# Fitting a nanobody to an Aeromonas DUF2726 protein

An isoleucine on a strand of the target, a DUF2726 domain-containing protein from Aeromonas, offers a binder two things: a backbone to pair with and a greasy side chain to lean against.

Target sequence: MVFGMKNNNKKSAYISSVPLNPLEMVFLNWIFESVPGRVVFPKIKLTDFVKQNQAAGGIVGPARAKLNSFLFLEECCVDFLICDSSFNPICAIDLVGNKDGRSKTHERRKARALIEAGIRHAIIDPRGNPEEKKGLIRNFSK

Starting nanobody: EVQLVESGGGLVQAGGSLRLSCVASGIDFSRHPMAWYRQPPGNERDWVATIFDDSTYYADSVKGRFTVSRDNAKNTLYLQMNSLEPEDTATYYCWDMTLDIWGQGTLVTVSS

Computed backbone of the complex, before any changes:
């Protein structure tokens, strides 16, 4: 499925663009095919669906820890978030190859934050056997 | 520190069997999708098998010959390889698909 059409006006300062690369578009279509009753959000920031636990006390120590955690979440996104029909997050998926420039430490901290929030996380290679990928999507979205 | 360590590779004659192990330390991978990949000499890594919960998935080239499994009490992933062929010669790696952690690999050589 192709979203939108490019504006071919060379005189404009701005033109439209397809918002997903080809592998992302293929994978999004696999999500639609595999779990048609779910809601999916491509390219969503963690701060849109993950919040800090508000149980922390103290002004100086906990406040600094809260700021550091918030700044980290501001840096994080996932390639796809799959939610139930009430928009509750179920699982997050990142595609192999979409994390250029991010350290392994950064990505592991993101994965742990998702796990702590009760959101399953997997990194999936969009190349290869489509039936494996669709099977993972179905199982992961339960 | 989180680590995955593969073992069980070696030299085997065509038609033989090997069982590879991947022991995880520093994490409980029981709720993570896990995979086996292999890298034949001079080639890119190829997908072999994936396990998540009770579901298993296999590349066409190994289906019916290889079985992926895990023992969550031992935090260990297994690959049982039967009816080995020279084309199965590769370094085999395990991958934690949630944390993006790879093992160092174990070499399997299948001689004709």
């Amino acid at each position: 499925m192709v979203f939108g059409m490019k504006n071919n006006n060379k005189k404009s300062a701005y033109i439209s663009s397809v918002p997903l690369n080809p592998l992302e578009m293929v994978f999004l279509n696999w999500i639609f095919e595999s779990v048609p009753g779910r809601v999916v959000f491509p390219k969503i920031k963690l701060t849109d669906f993950v919040k800090q636990n508000q149980a922390a006390g103290g002004i100086v120590g906990p406040a600094r820890a809260k700021l550091n955690s918030f700044l980290f979440l501001e840096e994080c996104c996932v390639d796809f978030l799959i939610c139930d029909s009430s928009f509750n997050p179920i699982c997050a998926i990142d595609l192999v190859g979409n994390k250029d420039g991010r350290s392994k430490t950064h990505e592991r901290r993101k994965a742990r934050a998702l796990i702590e929030a009760g959101i399953r996380h997997a990194i999936i290679d969009p190349r290869g056997n489509p039936e494996e990928k669709k099977g993972l999507i179905r199982n992961f979205s339960k | 520190e989180v680590q995955l360590v593969e073992s069980g590779g070696g030299l085997v004659q065509a038609g033989g069997s090997l069982r590879l192990s991947c022991v995880a330390s520093g994490i409980d991978f029981s709720r993570h999708p896990m995979a086996w990949y292999r890298q034949p000499p001079g080639n890119e890594r190829d997908w072999v098998a994936t396990i998540f919960d009770d579901s298993t998935y296999y590349a066409d080239s190994v289906k019916g010959r290889f079985t992926v499994s895990r023992d969550n009490a031992k935090n260990t992933l297994y690959l049982q390889m039967n009816s080995l062929e020279p084309e199965d010669t590769a370094t085999y790696y395990c991958w934690d698909m949630t944390l993006d952690i790879w093992g160092q690999g174990t070499l399997v050589t299948v001689s004709s």

Numbered sequentially along each chain, that isoleucine is the target's Ile123, and it meets the nanobody's CDR3 loop. CDR2 faces a helical stretch of the target from Glu132 to Phe140.

All structures and outcomes here come from computation, and no affinity has been measured. Each step makes one or more swaps in the parent, the best design so far.

## 1. M97W

Problem: What does M97W do in CDR3?

Solution: It ranks far lower than the starting design, which remains the parent. The binder's Met97 pairs its backbone with the target's Ile123, whereas the variant cannot be placed reliably. A rigid indole may be too bulky beside this strand.

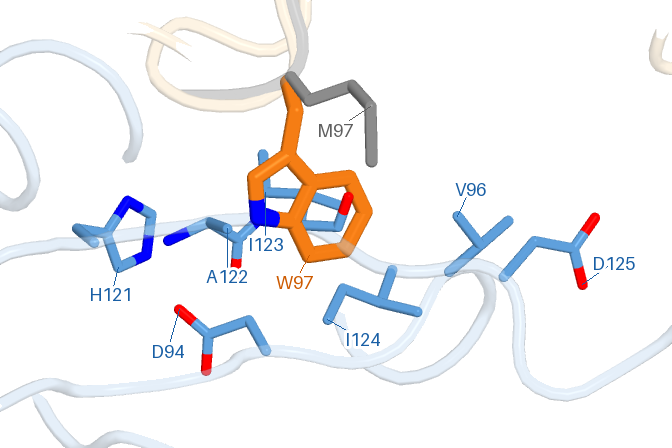
M97W on the parent's pose near target His121, Ile123 and Ile124, with the old side chain gray, the new one orange and target residues blue. Throughout, dashed lines are the polar contacts of just the one model drawn; a bond that most other predictions lack is treated as absent in the text.

## 2. L99F

Problem: How does L99F, also in CDR3, fare?

Solution: It is predicted to bind better and becomes the parent. The binder's Leu99 only grazes target Arg108, Ala111 and Arg112. Phe99 rests against these and Ile115, while its backbone hydrogen-bonds to Arg108. Arginines have long hydrocarbon stems, so the ring probably covers a greasy patch that leucine hardly reaches.

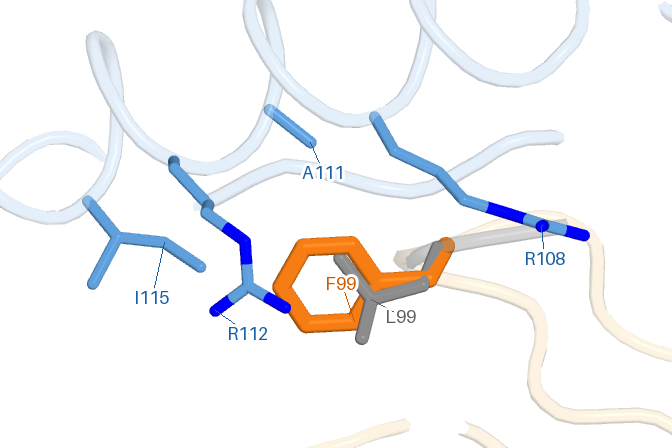
L99F beside target Arg108, Ala111, Arg112 and Ile115.

## 3. I27P/F99P

Problem: What comes of I27P/F99P, in CDR1 and CDR3?

Solution: The pair ranks far lower and is dropped. In the parent, Ile27 makes no steady target contact and Phe99 covers the Arg108 helix; the variant has no trustworthy placement. Proline lacks an aromatic ring and constrains the backbone, but either swap could be responsible.

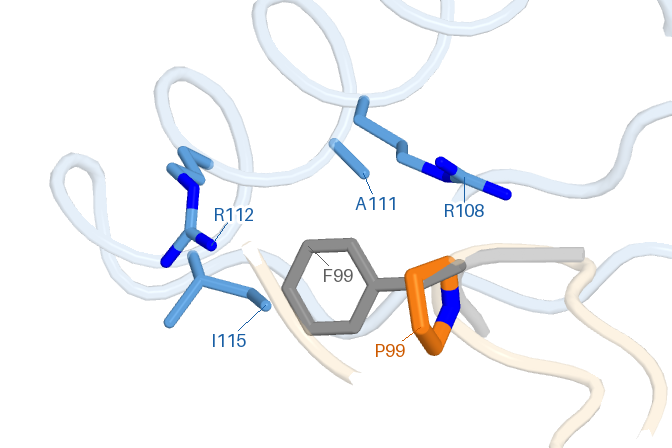
F99P on the parent's pose, near target Arg108 and Ile115.

## 4. S55G

Problem: What is the effect of S55G in CDR2?

Solution: The ranking hardly moves, and the parent stays. Glycine gives up binder Ser55's hydrogen bond to target Asn139, and the binder's Trp47 and Thr50 lose theirs to Glu132. New contacts may compensate, including a salt bridge from binder Asp54 to target Arg120.

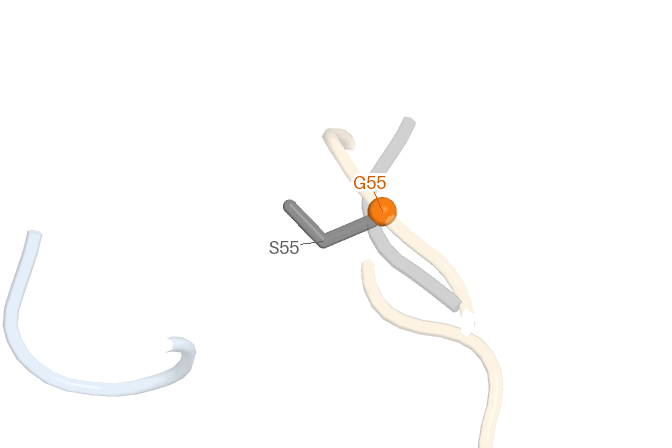
S55G with the parent laid onto the new pose and no target residue near enough to draw.

## 5. Y57W

Problem: What does Y57W bring to CDR2?

Solution: The modelled interface improves, and the swap is kept. The binder's Tyr57 lies against target Glu132 and Gly135 and hydrogen-bonds to Asn139. Trp57 trades that bond for contact with Leu136, while binder Phe52 also gains Leu136 and a backbone hydrogen bond to Asn139. Having no side chain, Gly135 plausibly leaves room for a broad ring.

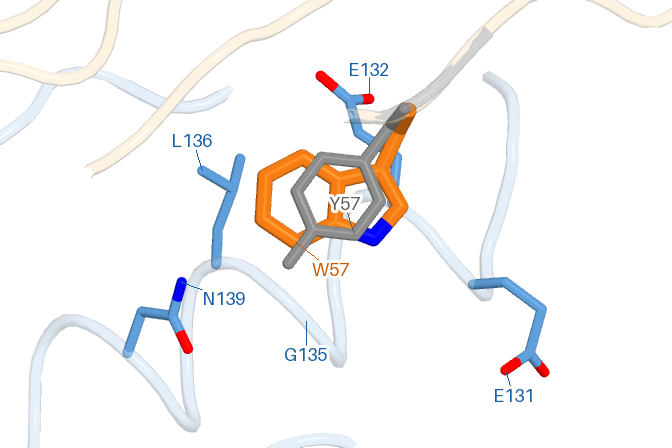
Y57W beside target Glu132, Gly135, Leu136 and Asn139.

## 6. D100W

Problem: How does CDR3 take D100W?

Solution: Predicted binding is much worse, so the parent stands. The binder's Asp100 touches target Ile123 and hydrogen-bonds through its backbone to Arg108. Trp100 keeps Ile123 and reaches target Lys99 and Glu107, but loses that bond. A small acid may better suit this largely basic neighbourhood.

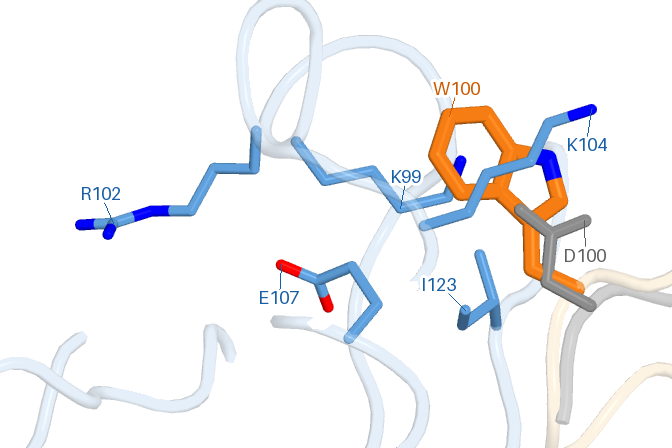
D100W among target Lys99, Glu107 and Ile123.

## 7. W57N/D100W

Problem: What happens with the combination W57N/D100W?

Solution: It ranks far lower and is discarded. The parent's Trp57 covers target Gly135 and its Asp100 touches Ile123, but the variant's position is too uncertain to assign contacts. Since D100W alone is costly, asparagine's share is unknown.

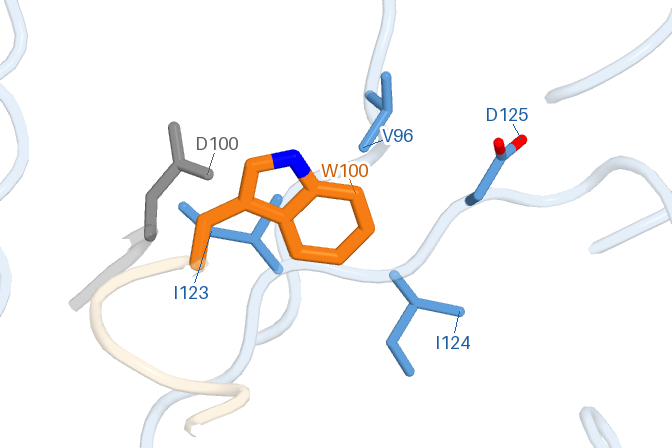
D100W near target Val96, Ile123 and Asp125.

## 8. F52Q/W57L

Problem: Where does F52Q/W57L leave CDR2?

Solution: The modelled interface deteriorates sharply, and neither swap is kept. The binder's Phe52 touches target Arg120, Leu136, Asn139 and Phe140; Gln52 retains only Phe140. Binder Leu57 exchanges tryptophan's Glu132 contact for Asn139, and the hydrogen bonds to Glu132 vanish. Losing aromatic surface is a likely cause, though the swaps cannot be separated.

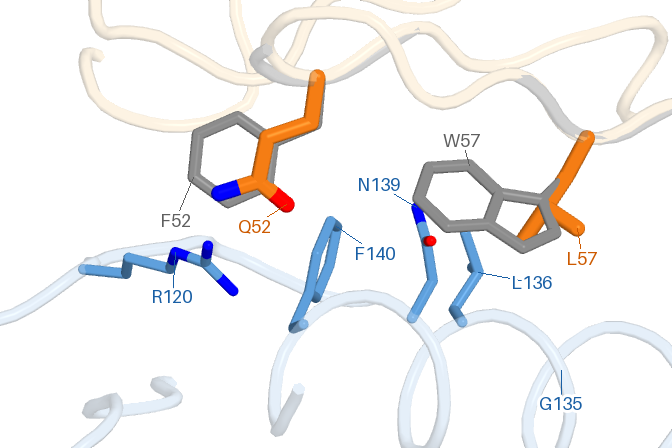
F52Q/W57L near target Gly135, Leu136 and Phe140, with the parent laid onto the new pose.

## 9. S55T/I101E

Problem: How does S55T/I101E compare with the parent?

Solution: It is predicted to bind worse and is set aside. Binder Thr55 preserves serine's hydrogen bond to target Asn139, and Glu101 replaces isoleucine's packing against target Arg108 with a salt bridge. However, the binder's Phe52, Phe99 and Asp100 lose backbone hydrogen bonds to the target, which may outweigh the new charge pair.

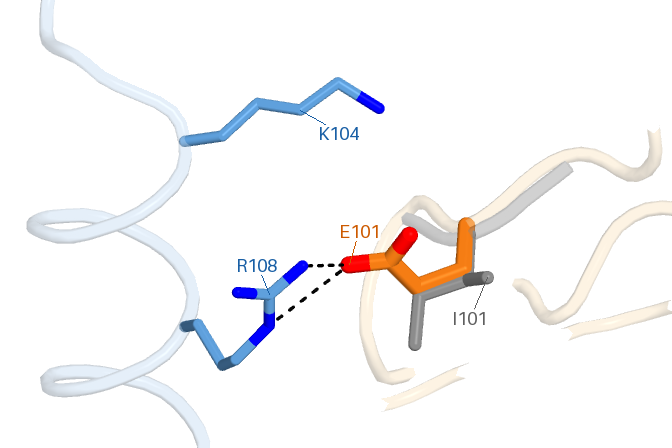
I101E beside target Lys104 and Arg108.

## 10. F29I/F52Y

Problem: What follows from F29I/F52Y, in CDR1 and CDR2?

Solution: The pair is predicted to stabilize the complex, and both swaps carry forward. Binder position 29 has no steady target contact before or after. Tyr52 keeps target Asn139 and Phe140 but sheds Arg120, Leu136 and the backbone hydrogen bond, while binder Thr50 picks up Leu136. These contacts do not explain the gain, and neither swap can claim it alone.

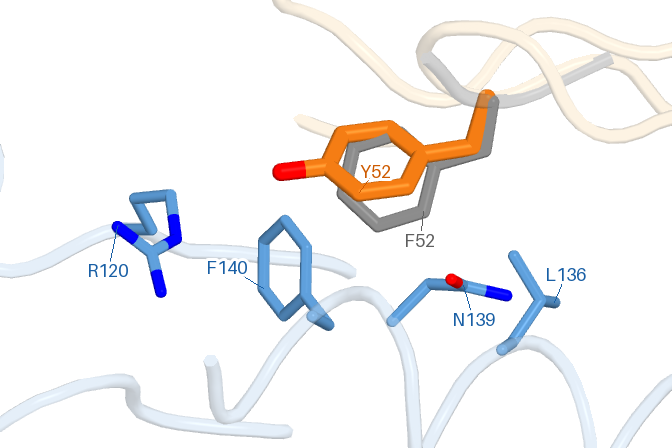
F52Y beside target Arg120, Leu136, Asn139 and Phe140.

## 11. Y52K

Problem: What does a positive charge, Y52K, do here?

Solution: The design ranks far lower, so tyrosine stays. Binder Tyr52 sits against target Asn139 and Phe140, whereas the lysine variant finds no dependable arrangement. A flexible, charged chain is probably a poor substitute for a flat ring.

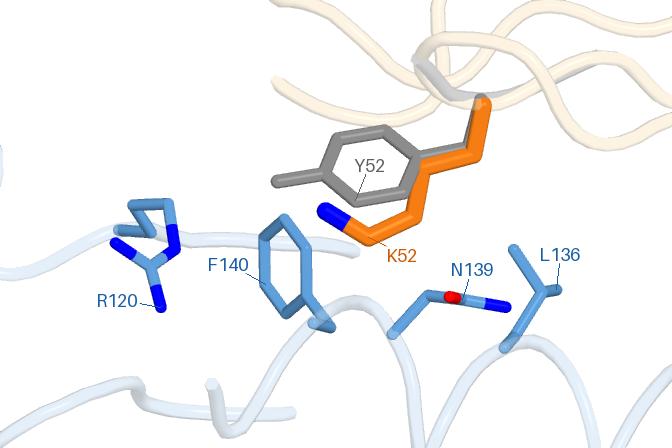
Y52K on the parent's pose, near target Arg120, Asn139 and Phe140.

## 12. Y52E

Problem: What about a negative charge, Y52E?

Solution: It is predicted to bind much worse and is rejected. Binder Glu52 meets target Leu23 and Arg127 in place of Asn139 and Phe140, and binder Phe99 lets go of Arg108. With both charges faring poorly, the missing ring is the likelier explanation.

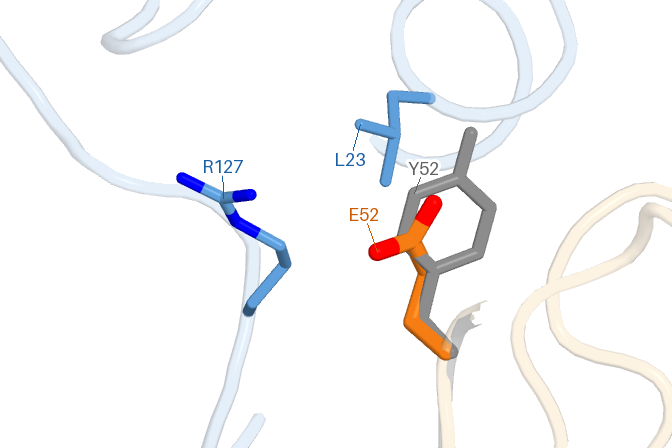
Y52E near target Leu23 and Arg127, with the parent laid onto the new pose.

## 13. T50R

Problem: How does T50R play out in CDR2?

Solution: It ranks far below the parent, which is retained. The binder's Thr50 hydrogen-bonds to target Glu132 and nestles against it and Leu136. Arginine could in principle pair with that glutamate, but no convincing complex emerges, perhaps because the space is too tight.

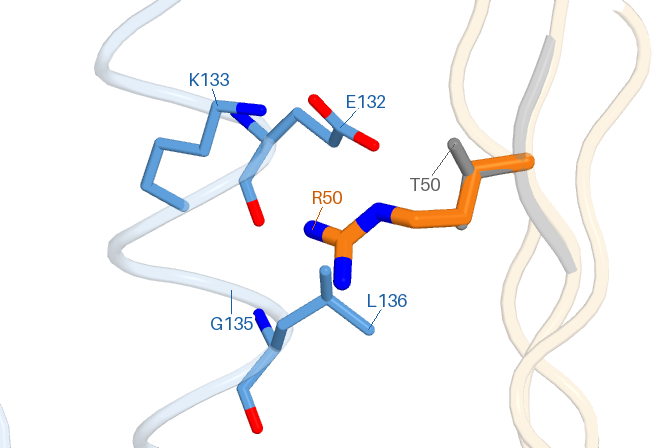
T50R on the parent's pose, near target Glu132, Lys133 and Leu136.

## 14. W57Y

Problem: What does W57Y do in the current parent?

Solution: It is predicted to destabilize the complex greatly, so tryptophan remains. Binder Tyr57 still touches target Glu132 and Gly135 and adds hydrogen bonds to Asn139 and the Gly135 backbone, but loses Leu136. Nonpolar coverage seems to matter more, although the contacts do not explain why this loss exceeds the gain in step 5.

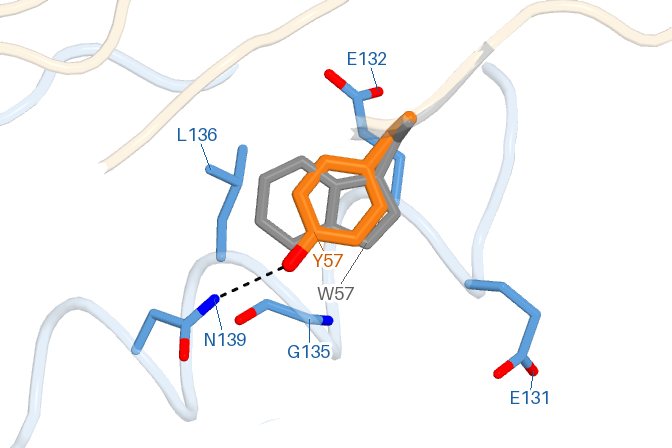
W57Y beside target Glu132, Gly135, Leu136 and Asn139.

## 15. W57T

Problem: How does W57T fare?

Solution: The modelled interface deteriorates badly, and the swap is dropped. Where binder Trp57 covers the helix, Thr57 merely brushes target Leu136 and Asn139. The binder's Trp47 and Thr50 also lose their hydrogen bonds to Glu132. Threonine appears too small, despite new contacts elsewhere.

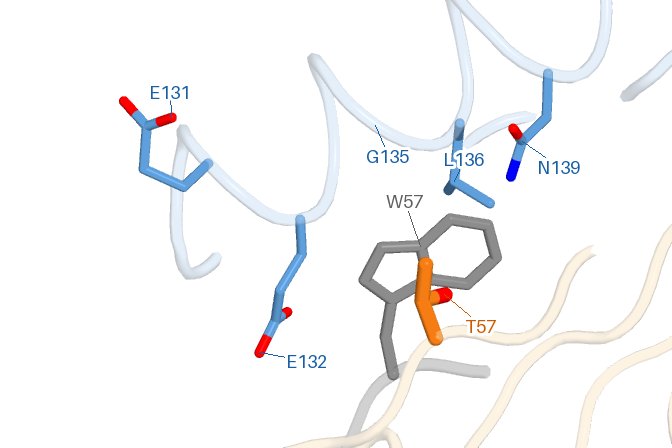
W57T beside target Glu132, Gly135, Leu136 and Asn139.

## 16. W57D

Problem: What is the result of W57D?

Solution: Predicted binding is far worse, leaving the parent in place. The nanobody adopts a different pose, with its Asp57 touching target Gly128 and hydrogen-bonding to that backbone instead of covering Gly135. Loss of the ring and repulsion from target Glu132 may both contribute.

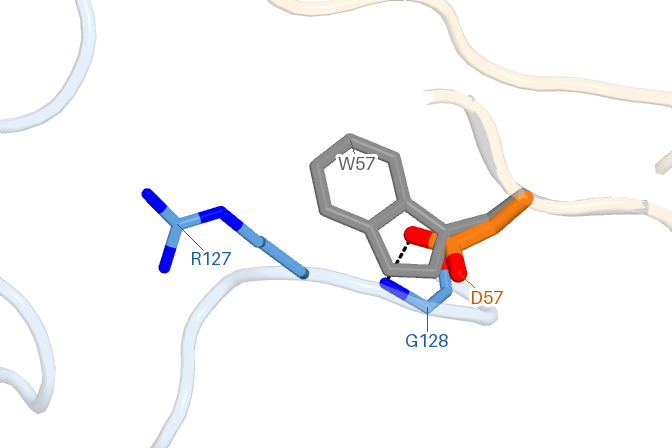
W57D near target Arg127 and Gly128, with the parent laid onto the new pose.

## 17. F99Y

Problem: What does F99Y change in CDR3?

Solution: It ranks about level with the parent and is not adopted. Binder Tyr99 covers the same target residues as Phe99, though without the backbone hydrogen bond to Arg108. The shared ring presumably does most of the work.

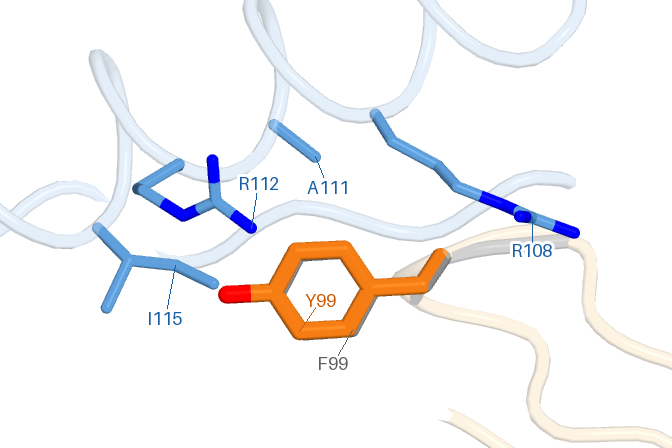
F99Y beside target Arg108, Ala111, Arg112 and Ile115.

## What this target wants

The best design carries F29I/F52Y/Y57W/L99F. It ranks far higher than the start, and its interface is predicted with confidence.

Final sequence: EVQLVESGGGLVQAGGSLRLSCVASGIDISRHPMAWYRQPPGNERDWVATIYDDSTWYADSVKGRFTVSRDNAKNTLYLQMNSLEPEDTATYYCWDMTFDIWGQGTLVTVSS

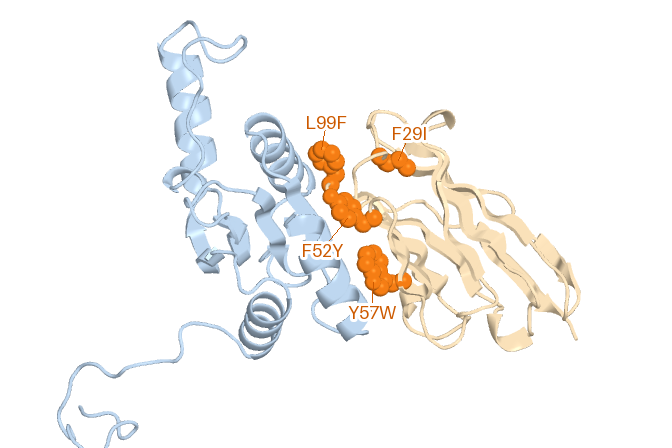
The final complex, with the target pale blue, the binder pale orange and the F29I/F52Y/Y57W/L99F side chains as orange spheres.

In CDR3, the predictions favor keeping Met97 and Thr98 hydrogen-bonded along the target's His121 to Ile123 strand, with Trp95 against Val96 and Ile123. They also favor phenylalanine or tyrosine at binder position 99, over the Arg108 helix, and Asp100, which forms a salt bridge with target Lys99 in the final model.

In CDR2, they favor tryptophan at 57 across target Gly135 and Leu136, and an aromatic ring at 52 against Phe140. The small, polar Thr50 joins the framework's Trp47 in hydrogen-bonding to target Glu132.

The predictions argue against much bulkier residues at binder positions 50, 97 and 100, a charge at 52, and anything smaller than tryptophan at 57.